User: The target is a 4'-phosphopantetheinyl transferase family protein from Streptomyces.

Target sequence: MGIDAEESAPLPEGVLDLVALPPERDLVERLGAQSDAVAWDRLLFSCKEAVYKVWFPLAQRMLGFDGARIDIDSRGFFSAWFLVPPPRAAGAPVPRLTGRWLHRDGLILTAIALPLSVSGSPVRATHTRAPSRALLGTEKR

Starting nanobody, numbered sequentially along the chain: EVQLVESGGGLVQAGGSLRLSCVASGILSGYNYMAWYRQPPGNERDWVATIVNDRIKFADSVKGRFTVSRDNAKNTLYLQMNSLEPEDTATYYCWDWKRDIWGQGTLVTVSS

Here is the predicted structure of the unmutated complex.
Amino acid sequence: MGIDAEESAPLPEGVLDLVALPPERDLVERLGAQSDAVAWDRLLFSCKEAVYKVWFPLAQRMLGFDGARIDIDSRGFFSAWFLVPPPRAAGAPVPRLTGRWLHRDGLILTAIALPLSVSGSPVRATHTRAPSRALLGTEKR
Amino acid sequence: EVQLVESGGGLVQAGGSLRLSCVASGILSGYNYMAWYRQPPGNERDWVATIVNDRIKFADSVKGRFTVSRDNAKNTLYLQMNSLEPEDTATYYCWDWKRDIWGQGTLVTVSS
């Protein structure tokens, strides 16, 4: 399970350009045109953080912000498609994640639950904290 | 409790350089989600630079003159400011925008 929490405030200038794929920028713009009650750019960032928190325990390597494409609906659901070789859970590839989002009382929350494995055993989403240097994206030096 | 403290401000002639530091006073690993803003006297805060992991984006007004670097061993984020102009006169702030922690600012004055 991957969880992220953010204050419901717009991303700082320049952040969206660094974290969003072109279709995700279009998504944020469309959602913003329908409603300004949610910081949709911050929600996109939060979705990517939640995806990374599922990714890292399974893959044990970096995932860039361009490594997954996020889609968000206005009804509290989002999906993520890996654009790199997907992680594996219980021996099976996981090419897509689905999650829920919530905006309430100045907070944005995102959550992803892993699907059950093909063997019928629950796939355990760990609460393992991602290392501070292994967040979505690589550092340029 | 984490606090950010900027330093390195001062008076400099146009064309000069300064390096600003942003130091965390608690446990803060990385400097992965940071920004630099500045507030000219009597004006609102203006964006200067944004850091997301290893990617950095600059405001057009400072692009090519300012750079950002980190020293993780010293838990310090740097803003190197070159070819300073009087319009760069401002109080400079670092901001951890994931945690919503602002520094108190350091004043830079560029004289003509």

No binder here has been made or tested; all structures and binding effects are predictions.

The first step swaps binder tyrosine 33 to leucine. In CDR1, Tyr33 rests against target Phe45 and Glu49 and hydrogen-bonds to the latter. What is your verdict?

Advisor: Neutral; predicted binding is flat. Leu33 only grazes target Phe45, and the binder shifts, losing some CDR3 contacts. A new salt bridge from binder Arg55 to target Asp66 may compensate. The starting design remains the running best.

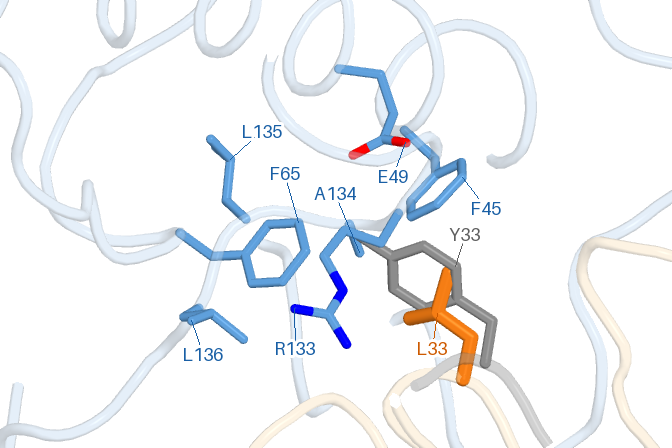
Tyrosine 33 to leucine near target Phe45 and Glu49, with the old side chain gray, the new one orange and target residues blue. Each close-up shows one of several predicted models, with close polar atoms joined by dashes; the description keeps to bonds found in a majority of the models.

User: With that same tyrosine 33 to phenylalanine, does the binder become less sticky?

Advisor: No, it is predicted to be about equally sticky. Phe33 loses the hydrogen bond but touches target Phe45, Glu49, Phe65 and Ala134, so the hydroxyl seems dispensable.

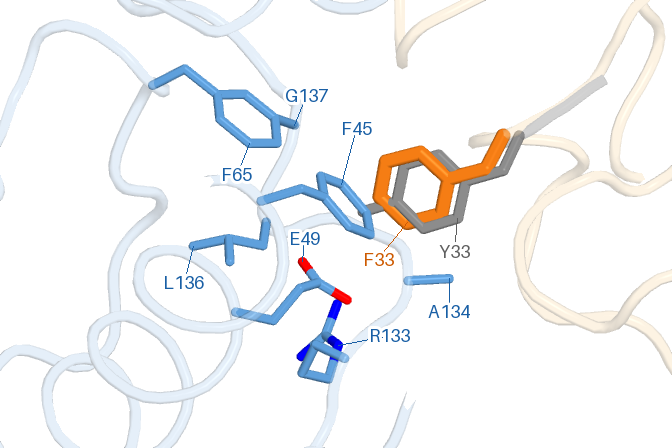
Tyrosine 33 to phenylalanine, with target Phe45, Glu49, Phe65 and Ala134.

User: In CDR2, binder Arg55 lies against target Leu18. What's arginine 55 to tryptophan likely to do to binding?

Advisor: Diminish it, the predictions say. Trp55 still meets Leu18, but the binder moves: its Trp97 leaves target Leu11, and its Lys98 no longer packs against target Glu6 and Phe45. The bulky ring may fit only at CDR3's expense.

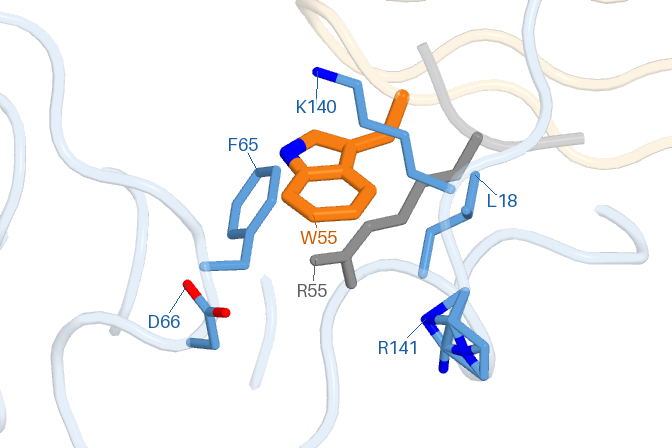
Arginine 55 to tryptophan, with target Leu18, Phe65 and Asp66.

User: What verdict would you give arginine 55 to glutamine, at the same contact with target Leu18?

Advisor: Neutral; computed binding holds level. Gln55 keeps that contact, suggesting that the positive charge is not required.

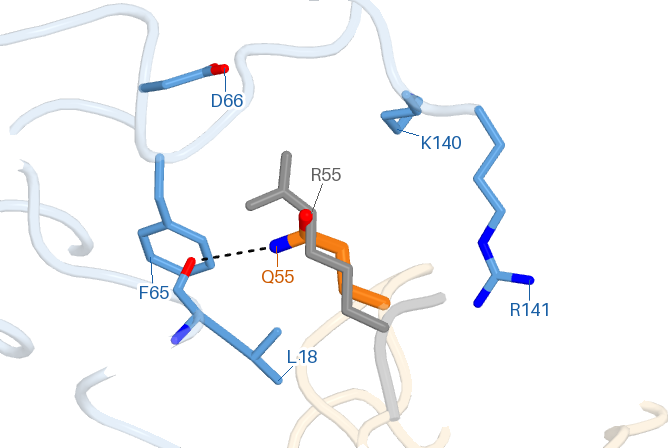
Arginine 55 to glutamine, with target Leu18, Phe65 and Asp66.

User: Binder Val52, also in CDR2, nestles among target Val15, Leu18 and Phe65. Does valine 52 to threonine make the binder less sticky?

Advisor: Yes, far less sticky in the predictions. Thr52 keeps Leu18 and Phe65 but loses Val15. Threonine is nearly valine's shape, with a hydroxyl replacing a methyl, so the likely cost is burying a polar group in a greasy patch.

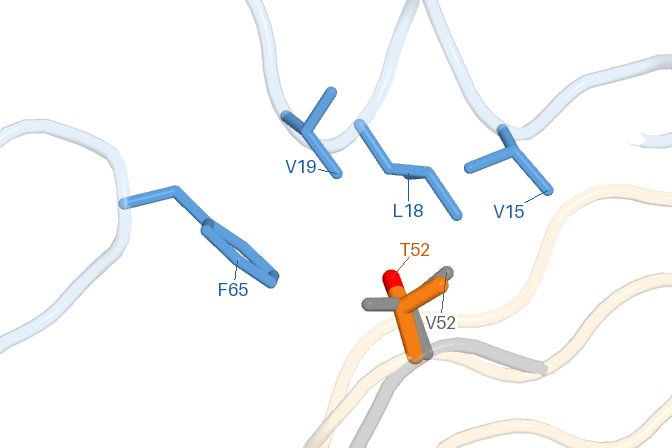
Valine 52 to threonine, with target Val15, Leu18, Val19 and Phe65.

User: What's valine 52 to aspartate likely to do in that same patch?

Advisor: Sharply diminish predicted binding. The binder has no reliable placement, so its contacts cannot be read. Stripping water from a charge to set it among hydrophobic side chains is probably too costly.

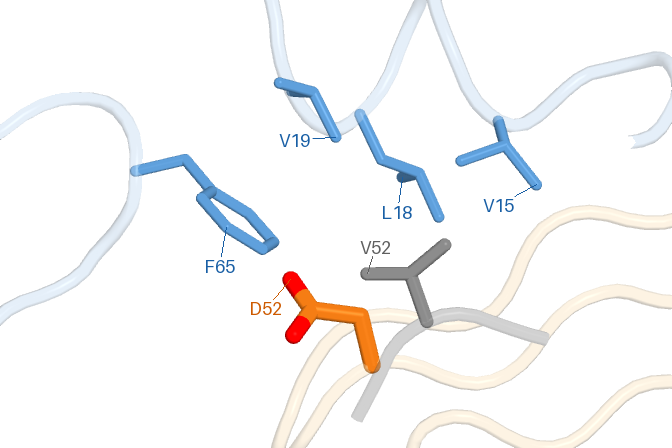
Valine 52 to aspartate, with target Val15, Leu18, Val19 and Phe65.

User: This step combines asparagine 32 to leucine, threonine 50 to isoleucine and aspartate 100 to tryptophan. Binder Asn32 brushes target Ser132, Thr50 hydrogen-bonds to target Glu13's backbone and touches Val15, and Asp100 sits against the like-charged target Glu7. Your verdict?

Advisor: Neutral; modelled binding is about the same. Leu32 has no lasting contact, Ile50 loses the hydrogen bond, and Trp100 lies against target Glu7, Ala9 and Arg42. Relief of charge repulsion might offset the lost bond, but these effects cannot be separated.

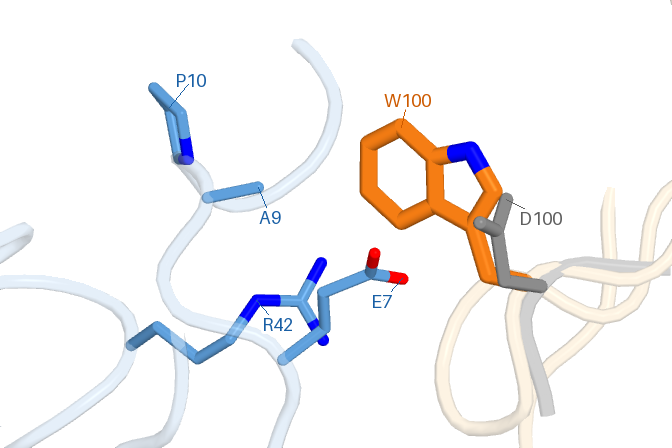
Aspartate 100 to tryptophan, with target Glu7, Ala9 and Arg42.

User: Next come tyrosine 33 to aspartate, asparagine 53 to tryptophan and aspartate 54 to leucine. On the target, Tyr33 meets Phe45 and Glu49, Asn53 skims Phe65, Leu135 and Leu136, and Asp54 touches Lys140. Is the binder less sticky?

Advisor: Yes, it is predicted to be less sticky. The binder shifts, with Asp33 only grazing target Phe45, Trp53 finding no stable partner and Leu54 just reaching target Glu139. Asp33 may be repelled by target Glu49, though no single swap can be blamed.

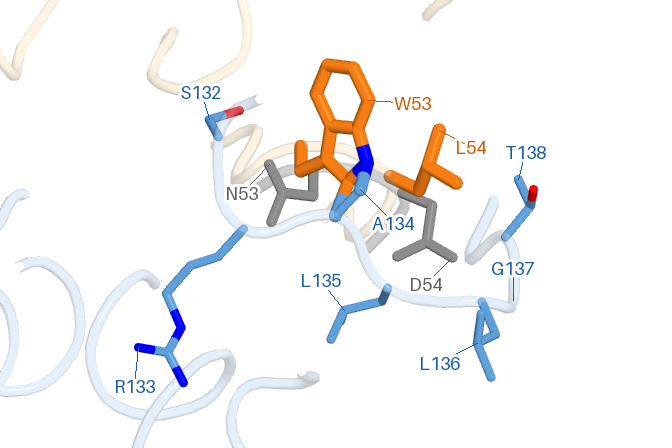
Asparagine 53 to tryptophan and aspartate 54 to leucine, with target Ser132 through Thr138.

User: Back at the contact with target Leu18, what's arginine 55 to isoleucine likely to do?

Advisor: Greatly diminish computed binding. Ile55 still touches Leu18, and the contacts do not explain the drop.

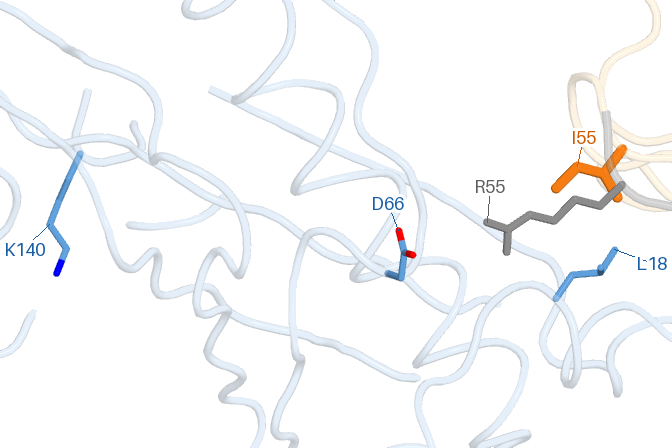
Arginine 55 to isoleucine, with target Leu18, Asp66 and Lys140.

User: How would you judge tyrosine 33 to isoleucine, aspartate 54 to arginine and lysine 98 to tyrosine together? Binder Tyr33 meets target Phe45 and Glu49, and Asp54 meets target Lys140. In CDR3, Lys98 forms salt bridges with target Asp4 and Glu6 and touches Phe45.

Advisor: Neutral; predicted binding hardly moves. In a shifted pose, Ile33 meets target Val15 and Phe45, Arg54 brushes target Glu139, and Tyr98 lies against target Ser132 and Arg133, hydrogen-bonding to the serine. These contacts may make up for the lost salt bridges.

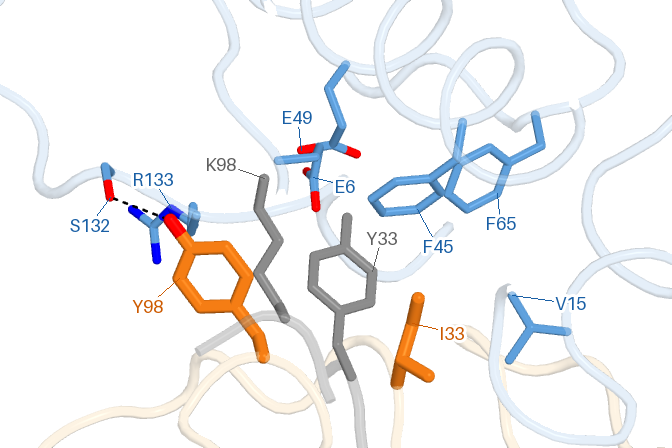
Lysine 98 to tyrosine and tyrosine 33 to isoleucine, with target Glu6, Val15, Phe45, Ser132 and Arg133.

User: With arginine 55 to asparagine, beside target Leu18, does the binder become less sticky?

Advisor: No, about equally sticky as modelled. The shorter Asn55 still reaches Leu18, so arginine's length also seems unnecessary.

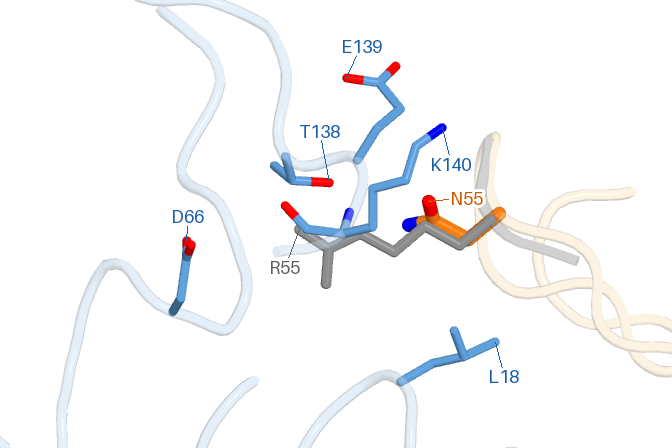
Arginine 55 to asparagine, with target Leu18, Asp66 and Lys140.

User: Binder Asp54 touches target Lys140. What's aspartate 54 to histidine likely to do?

Advisor: Likely nothing, going by the predictions. His54 makes no persistent contact, which suggests that the one with Lys140 contributes little.

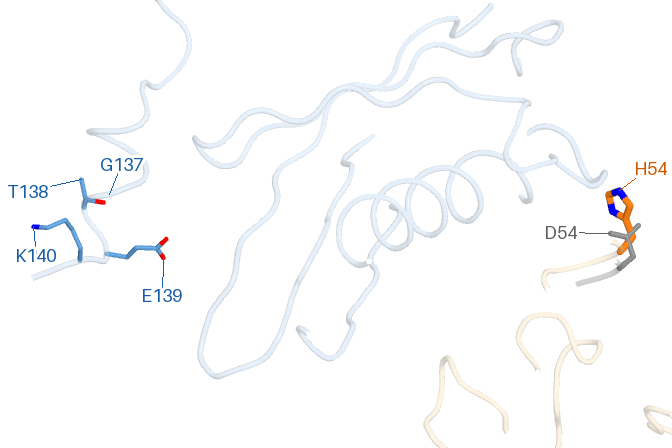
Aspartate 54 to histidine, with target Gly137 through Lys140.

User: What is your verdict on tyrosine 33 to phenylalanine, valine 52 to aspartate and asparagine 53 to aspartate? On the target, Tyr33 meets Phe45 and Glu49, Val52 sits in the hydrophobic patch, and Asn53 skims Phe65, Leu135 and Leu136.

Advisor: Unfavourable; predicted binding falls steeply. No dependable pose emerges. Asp52 does the same alone while Phe33 alone is neutral, so the charge at 52 is probably enough to explain it.

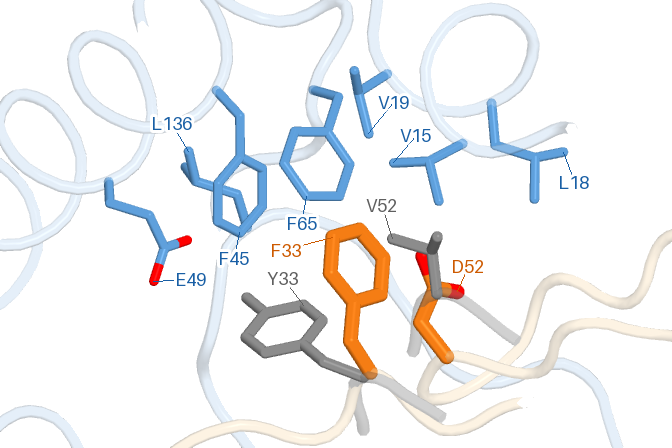
Tyrosine 33 to phenylalanine and valine 52 to aspartate, laid onto the earlier design's pose, with target Val15, Leu18, Phe45 and Glu49.

User: Does arginine 55 to leucine, again at the contact with target Leu18, make the binder less sticky?

Advisor: No, it is predicted to become stickier, and this variant is now the running best. Leu55 rests on Leu18 as the pose shifts and binder Trp97 leaves target Leu11. Pairing hydrophobic side chains may help, but isoleucine and tryptophan both hurt here, so shape presumably matters too. Leucine is smaller than tryptophan and branches farther from the backbone than isoleucine.

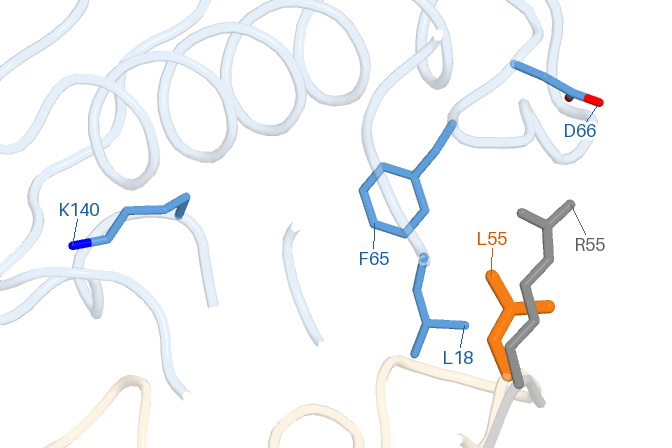
Arginine 55 to leucine, with target Leu18, Phe65 and Asp66.

User: With Leu55 carried forward, binder Asn53 only brushes target Phe65. What's asparagine 53 to arginine likely to do?

Advisor: Enhance predicted binding, so Arg53 joins Leu55 in the running best. It forms a salt bridge with target Glu49, lies against target Tyr52 and Phe65, and hydrogen-bonds to target Leu63's backbone. Its long, positively charged side chain apparently reaches partners that asparagine cannot.

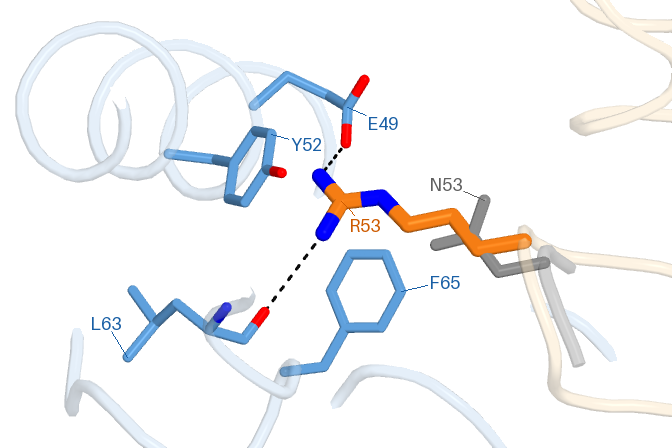
Asparagine 53 to arginine, with target Glu49, Tyr52, Leu63 and Phe65.

User: Now take tyrosine 33 to isoleucine, arginine 53 to glutamate and lysine 57 to glutamine. Binder Tyr33 and Arg53 both engage target Glu49 and nearby aromatic rings, while Lys57 touches target Gly14 and Leu18 and forms a salt bridge with Asp17. Your verdict?

Advisor: Unfavourable; computed binding drops a long way. There is no trustworthy pose to inspect. Glu53 would probably repel target Glu49, and Gln57 cannot form a salt bridge, but each swap's share is unknown.

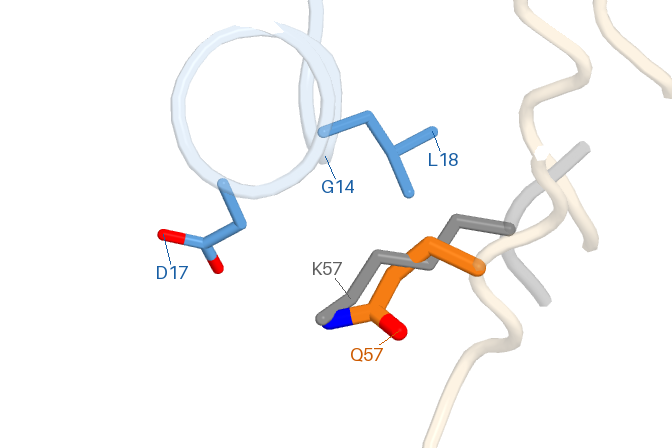
Lysine 57 to glutamine, with target Gly14, Asp17 and Leu18.

User: Consider serine 29 to valine, threonine 50 to serine and aspartate 100 to asparagine. Binder Ser29 has no regular contact, Thr50 bonds to target Glu13's backbone and touches Val15, and Asp100 abuts target Glu7. Is the binder less sticky?

Advisor: No, stickier in the predictions, and all three swaps enter the running best. Val29 still has no regular partner, Ser50 keeps the backbone bond but releases Val15, and Asn100 hydrogen-bonds to Glu7. Binder Tyr37 also gains a hydrogen bond to target Glu13, and binder Val52 reaches target Val19. Removing repulsion at 100 and bulk at 50 may let the binder settle closer, though neither swap is isolated.

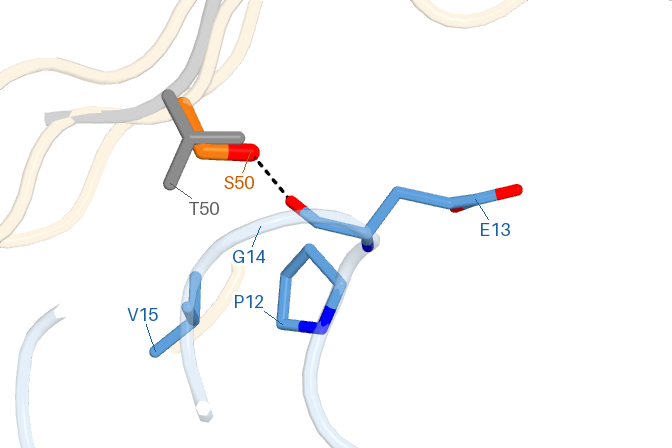
Threonine 50 to serine, with target Pro12, Glu13, Gly14 and Val15.

User: Binder Ser50 now holds target Glu13's backbone. What's serine 50 to asparagine likely to do?

Advisor: Severely diminish modelled binding. Asn50 keeps that bond and touches target Val15, but the binder's framework residues Tyr37 and Trp47 lose their hydrogen bonds to Glu13. The amide may disturb this arrangement. Size alone is a doubtful explanation, since isoleucine is tolerated in an earlier combination.

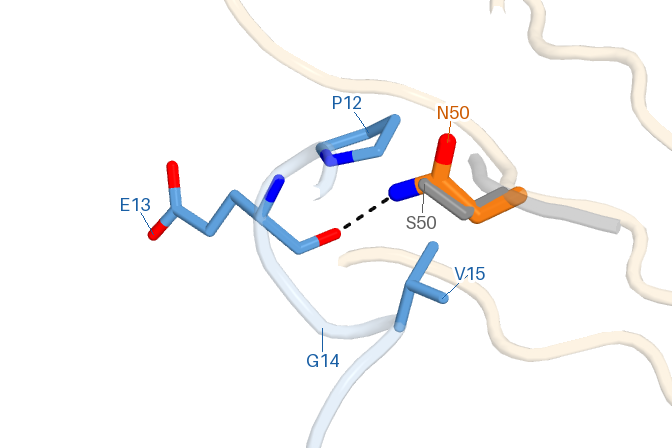
Serine 50 to asparagine, with target Pro12, Glu13, Gly14 and Val15.

User: Which design is best overall?

Advisor: The one carrying serine 29 to valine, threonine 50 to serine, asparagine 53 to arginine, arginine 55 to leucine and aspartate 100 to asparagine. It is predicted to bind far better than the start, with a confidently modelled interface.

Final sequence: EVQLVESGGGLVQAGGSLRLSCVASGILVGYNYMAWYRQPPGNERDWVASIVRDLIKFADSVKGRFTVSRDNAKNTLYLQMNSLEPEDTATYYCWDWKRNIWGQGTLVTVSS

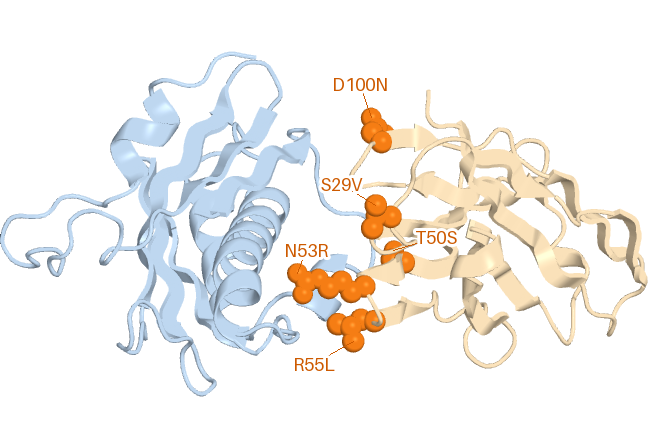
The whole final complex, with the target pale blue, the binder pale orange and side chains that differ from the start as orange spheres.

User: What does this target want from a binder?

Advisor: The predictions favor a well-fitted hydrophobic centre. Binder position 52 wants a nonpolar side chain such as valine against target Val15, Leu18, Val19 and Phe65, and position 55 does best with leucine against Leu18. Binder Trp95 covers target Pro12, and Trp97 spans target Leu11, Pro12, Val15, Arg42 and Phe45, though no step varies either tryptophan.

Around that centre, they favor positive or neutral polar partners for the target's acidic residues. The clearest case is binder Arg53 with target Glu49. The best design also pairs its Lys57 with target Asp17, its Lys98 with target Asp4 and Glu6, and its Asn100 with target Glu7, while its Ser50, Tyr37 and Trp47 hydrogen-bond to target Glu13. Binder positions 33 and 54 are more forgiving.

The predictions argue against polarity or charge at 52, isoleucine or tryptophan at 55, and asparagine at 50. Acidic residues at 33 or 53, near target Glu49, also look unfavourable, although that evidence comes only from combined swaps.